# Side-chain replacements in a minibinder against a Marivita BLUF domain

The site on this BLUF domain-containing protein from Marivita posed a problem of mixed chemistry. Greasy and aromatic side chains lay among amides and charged groups, so a binder had to cover nonpolar surface without leaving polar atoms stranded.

Target sequence: MPTTEMLHQIVYVSKPTRSMALSEVRELLIKAQINNHFKDVTGMLLFDGDTFLQVLEGPEDTVMTLFEKIERDPRHTQFTSLVQRKIPQRDFGDWSMGLAHIESKHMRSLPGLMDIQSARSMLSKSGAAESLVSLIKFRYGDSDKDAEVA

Starting 87-residue minibinder: MKKLKIKLKKLEGNIVEVDTPKVKFDAEFVYDDGSNPLNPEPPQPLIVDKYNGYSNIEKFTKEDVEQILELAKKLYPEIFEEFEKLQ

Every structure and outcome below came from computational prediction, with nothing measured at the bench. In the starting model, the binder loop spanning positions 35–41 lay against target L28, L45, F52, I70 and R75, while the binder's first two helices met target I34, H37 and F38. Each mutant was built on the current lead, initially this design, and compared with it. All replacements refer to the binder.

1. E58→H with K62→V was predicted to be neutral, and neither was kept. In helix 1, the histidine preserved the backbone hydrogen bond to target H37 and added packing against that ring. In helix 2, valine rested on target F38 as lysine had, suggesting that this contact did not need a positive charge.

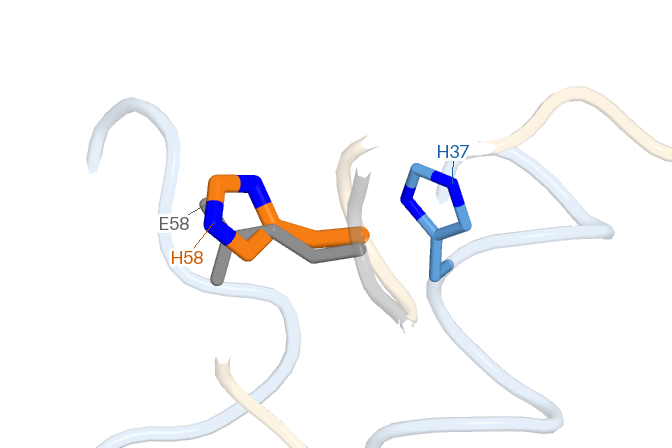
E58→H beside target H37, with the old side chain gray, the new one orange and target residues blue. The close-ups each come from a single predicted structure, whose polar contacts are dashed; some don't hold up in repeat predictions, and the text doesn't count them.

2. L46→F, in strand 4, finished level with the current lead in silico and was set aside. Leucine had touched target K31, and the larger ring also reached target I34 and N35. However, binder E41 and Q44 lost contact with that asparagine, and binder L38 left target L28, so gains and losses may have cancelled.

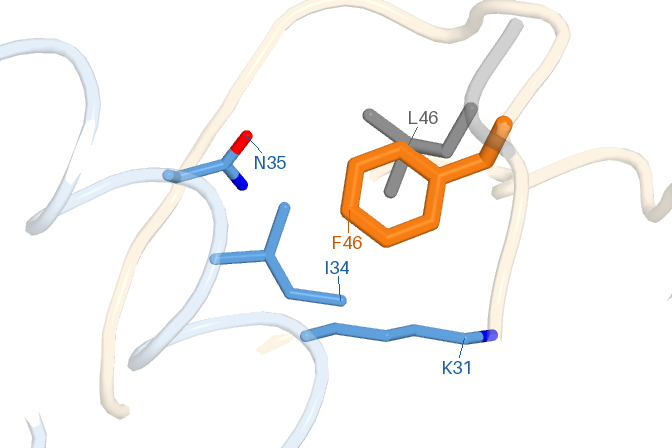
L46→F with target K31, I34 and N35.

3. L38→V with V65→S came out ahead in the prediction and became the current lead. The shorter loop residue gave up target L28, kept target L45 and F52, and gained a backbone hydrogen bond to target Q54. A compact side chain may have let the main chain approach that polar partner. Serine in helix 2 still touched target F38, and the pairing left the credit unassigned.

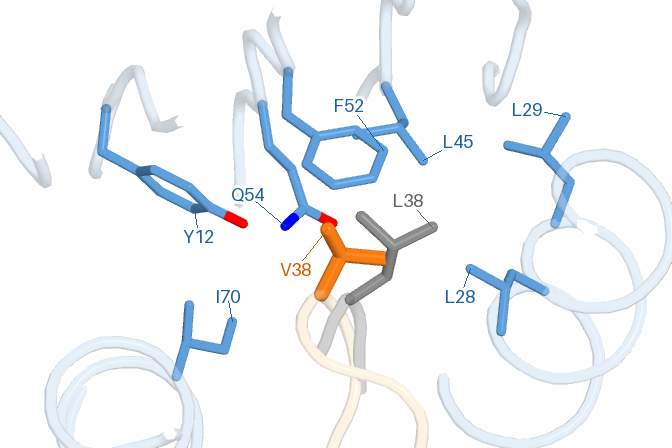
L38→V among target residues including L28, L45, F52 and Q54.

4. L46→F with K62→A underperformed in silico and was dropped. Phenylalanine again spread across target K31, I34 and N35, while alanine stayed on target F38. Binder D32 gained a salt bridge to target K31 but lost its hydrogen bond to target N35, and binder S35 lost its backbone bond to target R75. Disturbed polar contacts were a plausible cost, though either replacement could have been responsible.

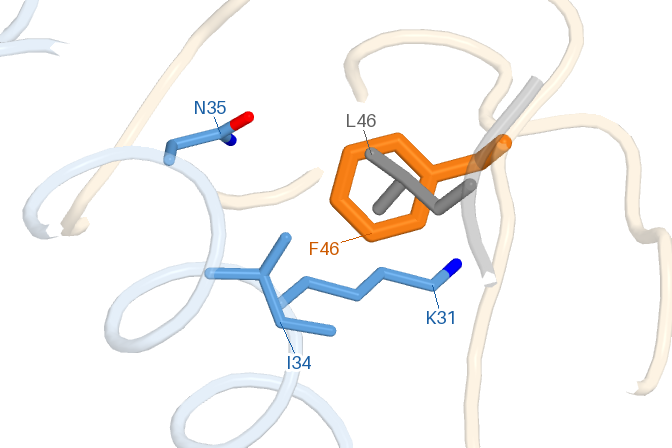
L46→F shown against target K31, I34 and N35.

5. I47→A was predicted to be deleterious and was not retained. Both side chains at this strand 4 position only grazed target I34, so the contacts offered no explanation. Isoleucine may have supported the binder's own fold, since β-branched residues suit strands better than alanine does.

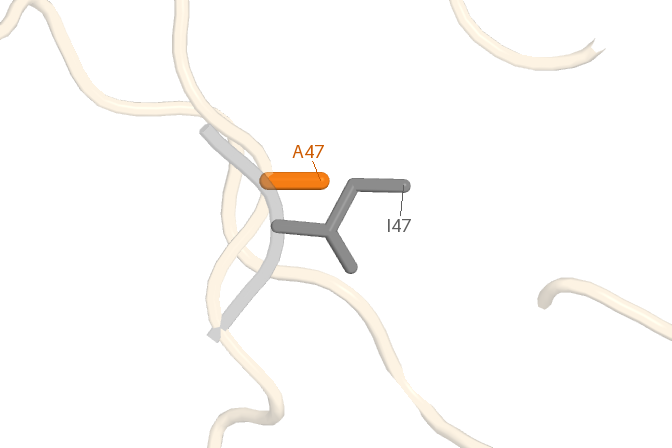
I47→A, with no target residue near enough to be drawn.

6. E41→I with K62→H fell behind in the prediction, leaving the current lead in place. Isoleucine kept the loop's packing on target N35 but could not reproduce glutamate's salt bridge to target K39. Histidine stayed on target F38, although binder I57 left that ring and binder Q44 lost its bond to target N35. Depriving the lysine of a polar partner may have contributed.

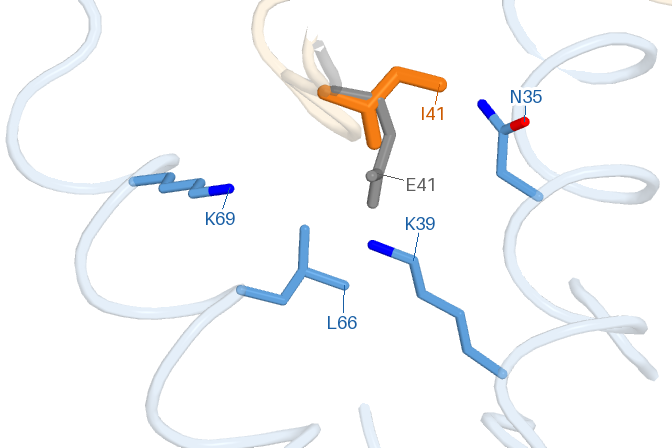
E41→I near target N35, K39, L66 and K69.

7. S65→A made no clear difference in silico, and serine stayed. Either small side chain packed on target F38 from helix 2, implying that the hydroxyl added little there.

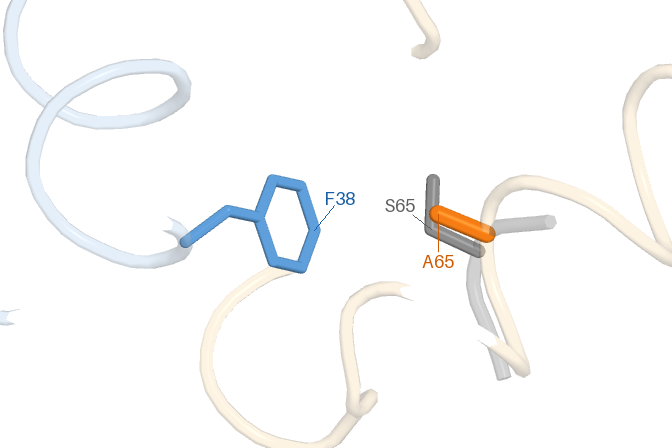
S65→A next to target F38.

8. D32→T with F60→Y was predicted to be strongly deleterious and was discarded. In the current lead, the strand 3 aspartate touched target K31 and hydrogen-bonded to target N35, while the backbone of the loop phenylalanine bonded to target H37. The mutant could not be placed on the target with confidence, so neither the lost carboxylate nor the added phenolic hydroxyl could be singled out.

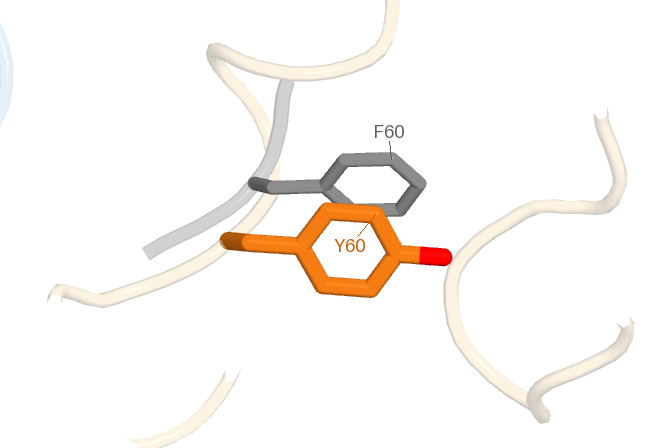
F60→Y, with no target residue within drawing range.

9. N36→D with E41→K came out far behind in the prediction and was also rejected. The binder's asparagine had packed on target L28 and hydrogen-bonded to its backbone, and the glutamate had paired with target K39. No reliable binding geometry emerged. Aspartate lacks the amide's hydrogen-bond donor, and lysine would face a like charge, so either change could have upset the loop.

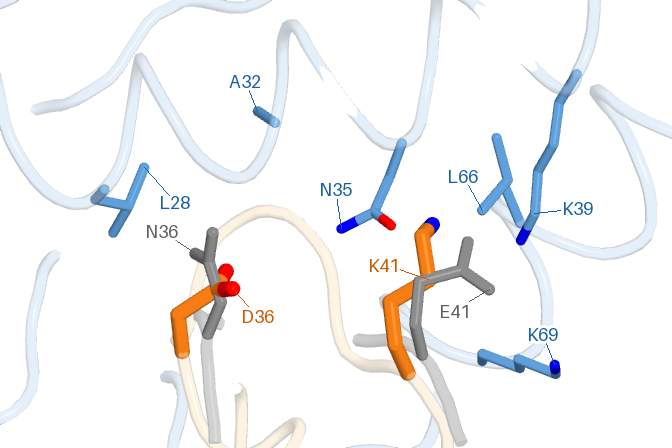
N36→D and E41→K amid target residues including L28, N35 and K39.

10. P42→V was predicted to destabilize the complex, so proline remained. It had only brushed target K69, and valine made no consistent target contact. So marginal a loss explained little, but the proline ring may have helped hold the loop in shape.

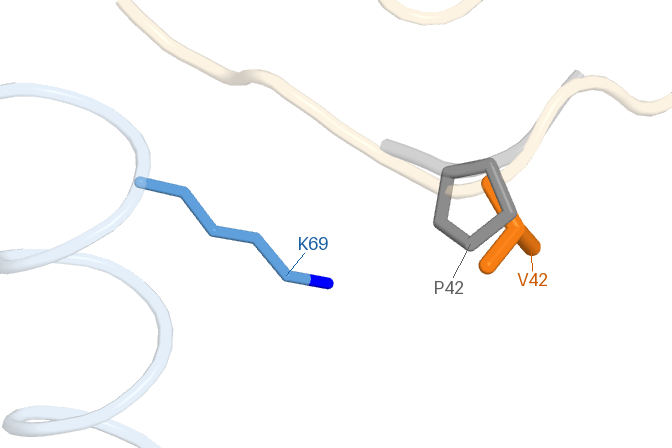
P42→V near target K69.

11. E41→Q with Y54→F outperformed the current lead in silico, and both were carried forward. Glutamine still packed on target N35 and replaced the salt bridge to target K39 with a hydrogen bond, suggesting that a neutral polar partner sufficed. In helix 1, phenylalanine gave up tyrosine's hydrogen bond to target H37, kept its packing on target Q33, I34 and H37, and also touched target S96. The gain came despite lost bonds from binder D32 and G34, and could not be assigned to one replacement.

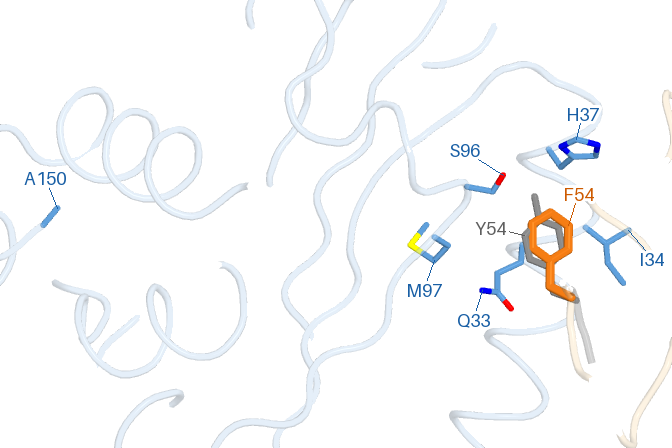
Y54→F with target residues including Q33, I34, H37 and S96.

12. S35→E with I47→V proved neutral in the prediction and was not adopted. The loop serine had scarcely reached target L28 and R75, whereas glutamate packed on the arginine and made a backbone hydrogen bond with it, but no salt bridge. Valine, β-branched like isoleucine, still only skimmed target I34. Binder I57 lost target F38, perhaps offsetting the added contacts.

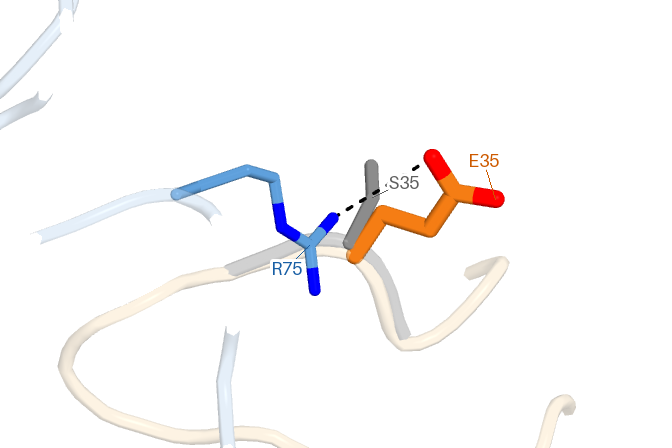
S35→E beside target R75.

13. P40→Q underperformed by a wide margin in silico and was abandoned. Proline had sat against target K69, I70 and D73, but glutamine held only K69. Regained hydrogen bonds from binder D32 and G34 did not compensate. The compact, rigid ring probably both fitted this surface and restrained the loop.

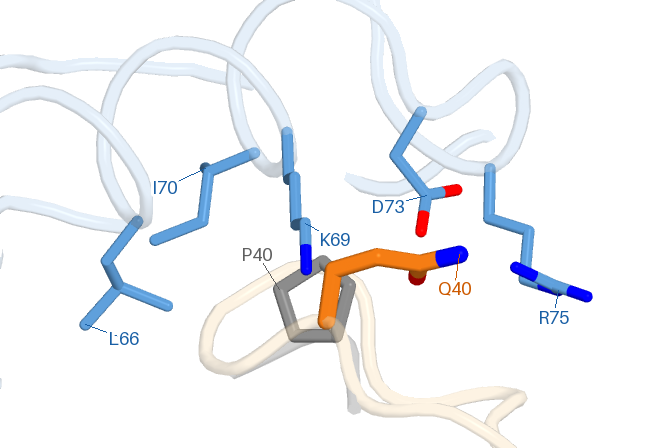
P40→Q with target L66, K69, I70, D73 and R75.

14. D32→Y came out behind in the prediction, and aspartate was retained. Tyrosine packed on target K31 as aspartate had, finding no new partner for its ring. Binder G34 gained a backbone bond to target R75, but binder Q44 lost its bond to target N35. The added bulk, or the loss of negative charge beside a lysine, may have been the cost.

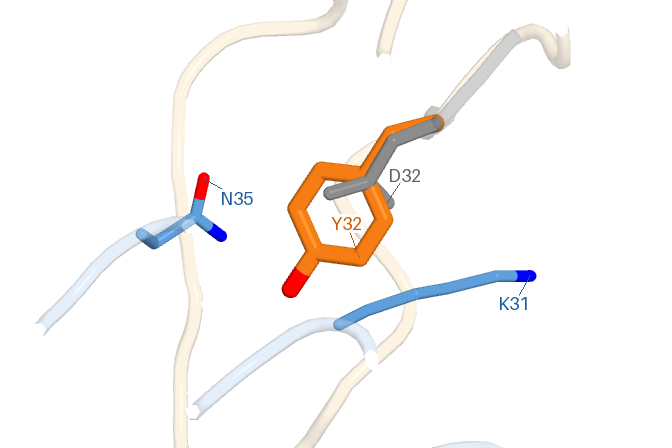
D32→Y near target K31 and N35.

15. P37→L was predicted to stabilize the complex, and this mutant took over as the current lead. Proline had packed on target R75 and H76. Leucine kept both, extended to target M20 and F52, and formed a backbone hydrogen bond to H76. Its longer side chain apparently suited this nonpolar patch, and unlike proline it had a backbone NH to offer. Nearby, binder P40 traded target D73 for L66.

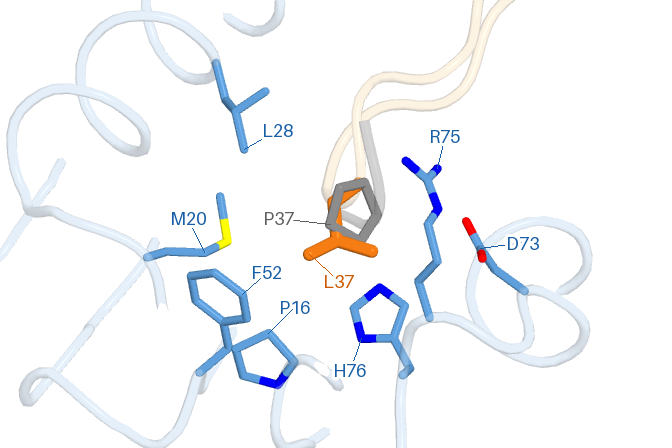
P37→L among target residues including M20, F52, R75 and H76.

16. L37→P with V38→L, restoring both starting residues, was predicted to destabilize the complex severely and was discarded. Proline touched only target R75, relinquishing M20, F52 and H76. Leucine at position 38 still packed on target L45 and F52 but lacked the backbone bond to target Q54. The result supported the leucine–valine pair, without isolating valine's share.

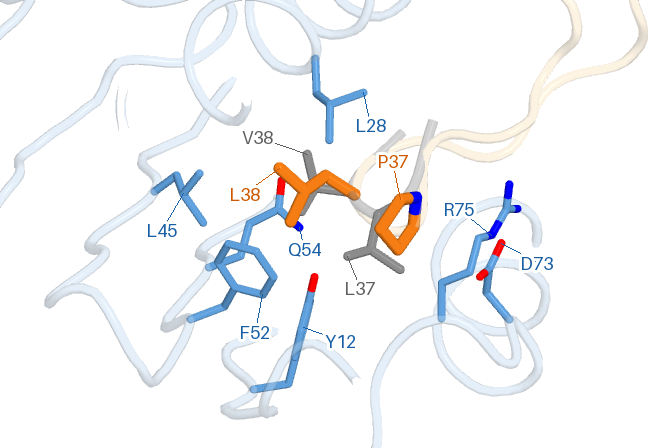
L37→P and V38→L with target residues including L45, F52, Q54 and R75.

17. I57→F with E58→K, both in helix 1, fell far behind in silico and was not kept. Phenylalanine preserved the packing on target I34 and F38 and gained a backbone bond to target H37. Lysine lost the corresponding bond and hardly reached that histidine, while binder D32 lost its bond to target N35. Added bulk or reversed charge may have shifted the helix, but the contacts did not account for so large a drop.

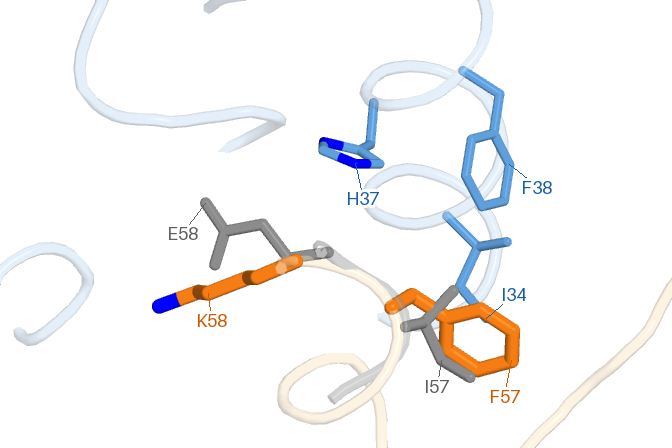
I57→F and E58→K facing target I34, H37 and F38.

Mutant 15 was the best design overall, carrying P37→L, L38→V, E41→Q, Y54→F and V65→S. It came out far ahead of the starting design in the prediction, with a confidently modelled interface.

Final sequence: MKKLKIKLKKLEGNIVEVDTPKVKFDAEFVYDDGSNLVNPQPPQPLIVDKYNGFSNIEKFTKEDSEQILELAKKLYPEIFEEFEKLQ

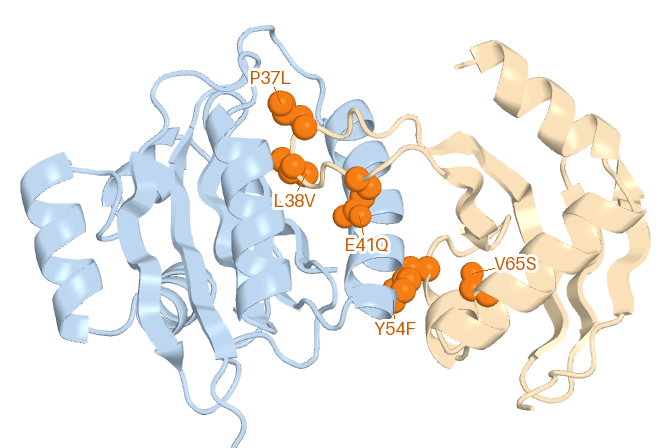
The final complex, with the target pale blue, the binder pale orange and side chains that differ from the start as orange spheres.

For this target, the predictions favored a closely fitted binder loop that combined nonpolar packing with backbone hydrogen bonds. They preferred leucine at position 37, against target M20, F52 and H76, and proline at 40, against target L66, K69 and I70, each supported by a single replacement. The best model also placed a compact valine at 38 on target L45 and F52, and an amide at 41 toward target K39. Binder N36 bonded to the backbone of target L28, while binder D32, N39 and Q44 satisfied target N35.

On the helical side, the favored design covered target I34, H37 and F38 with an aromatic ring at binder position 54, isoleucine at 57 and backbone bonds from 58 and 60. Serine or alanine served at 65. The predictions argued against proline at 37, glutamine at 40, valine at 42, alanine at 47 and tyrosine at 32. Tyrosine at 60, aspartate at 36, lysine or isoleucine at 41, phenylalanine at 57 and lysine at 58 also warranted caution, though each fared poorly only as part of a pair.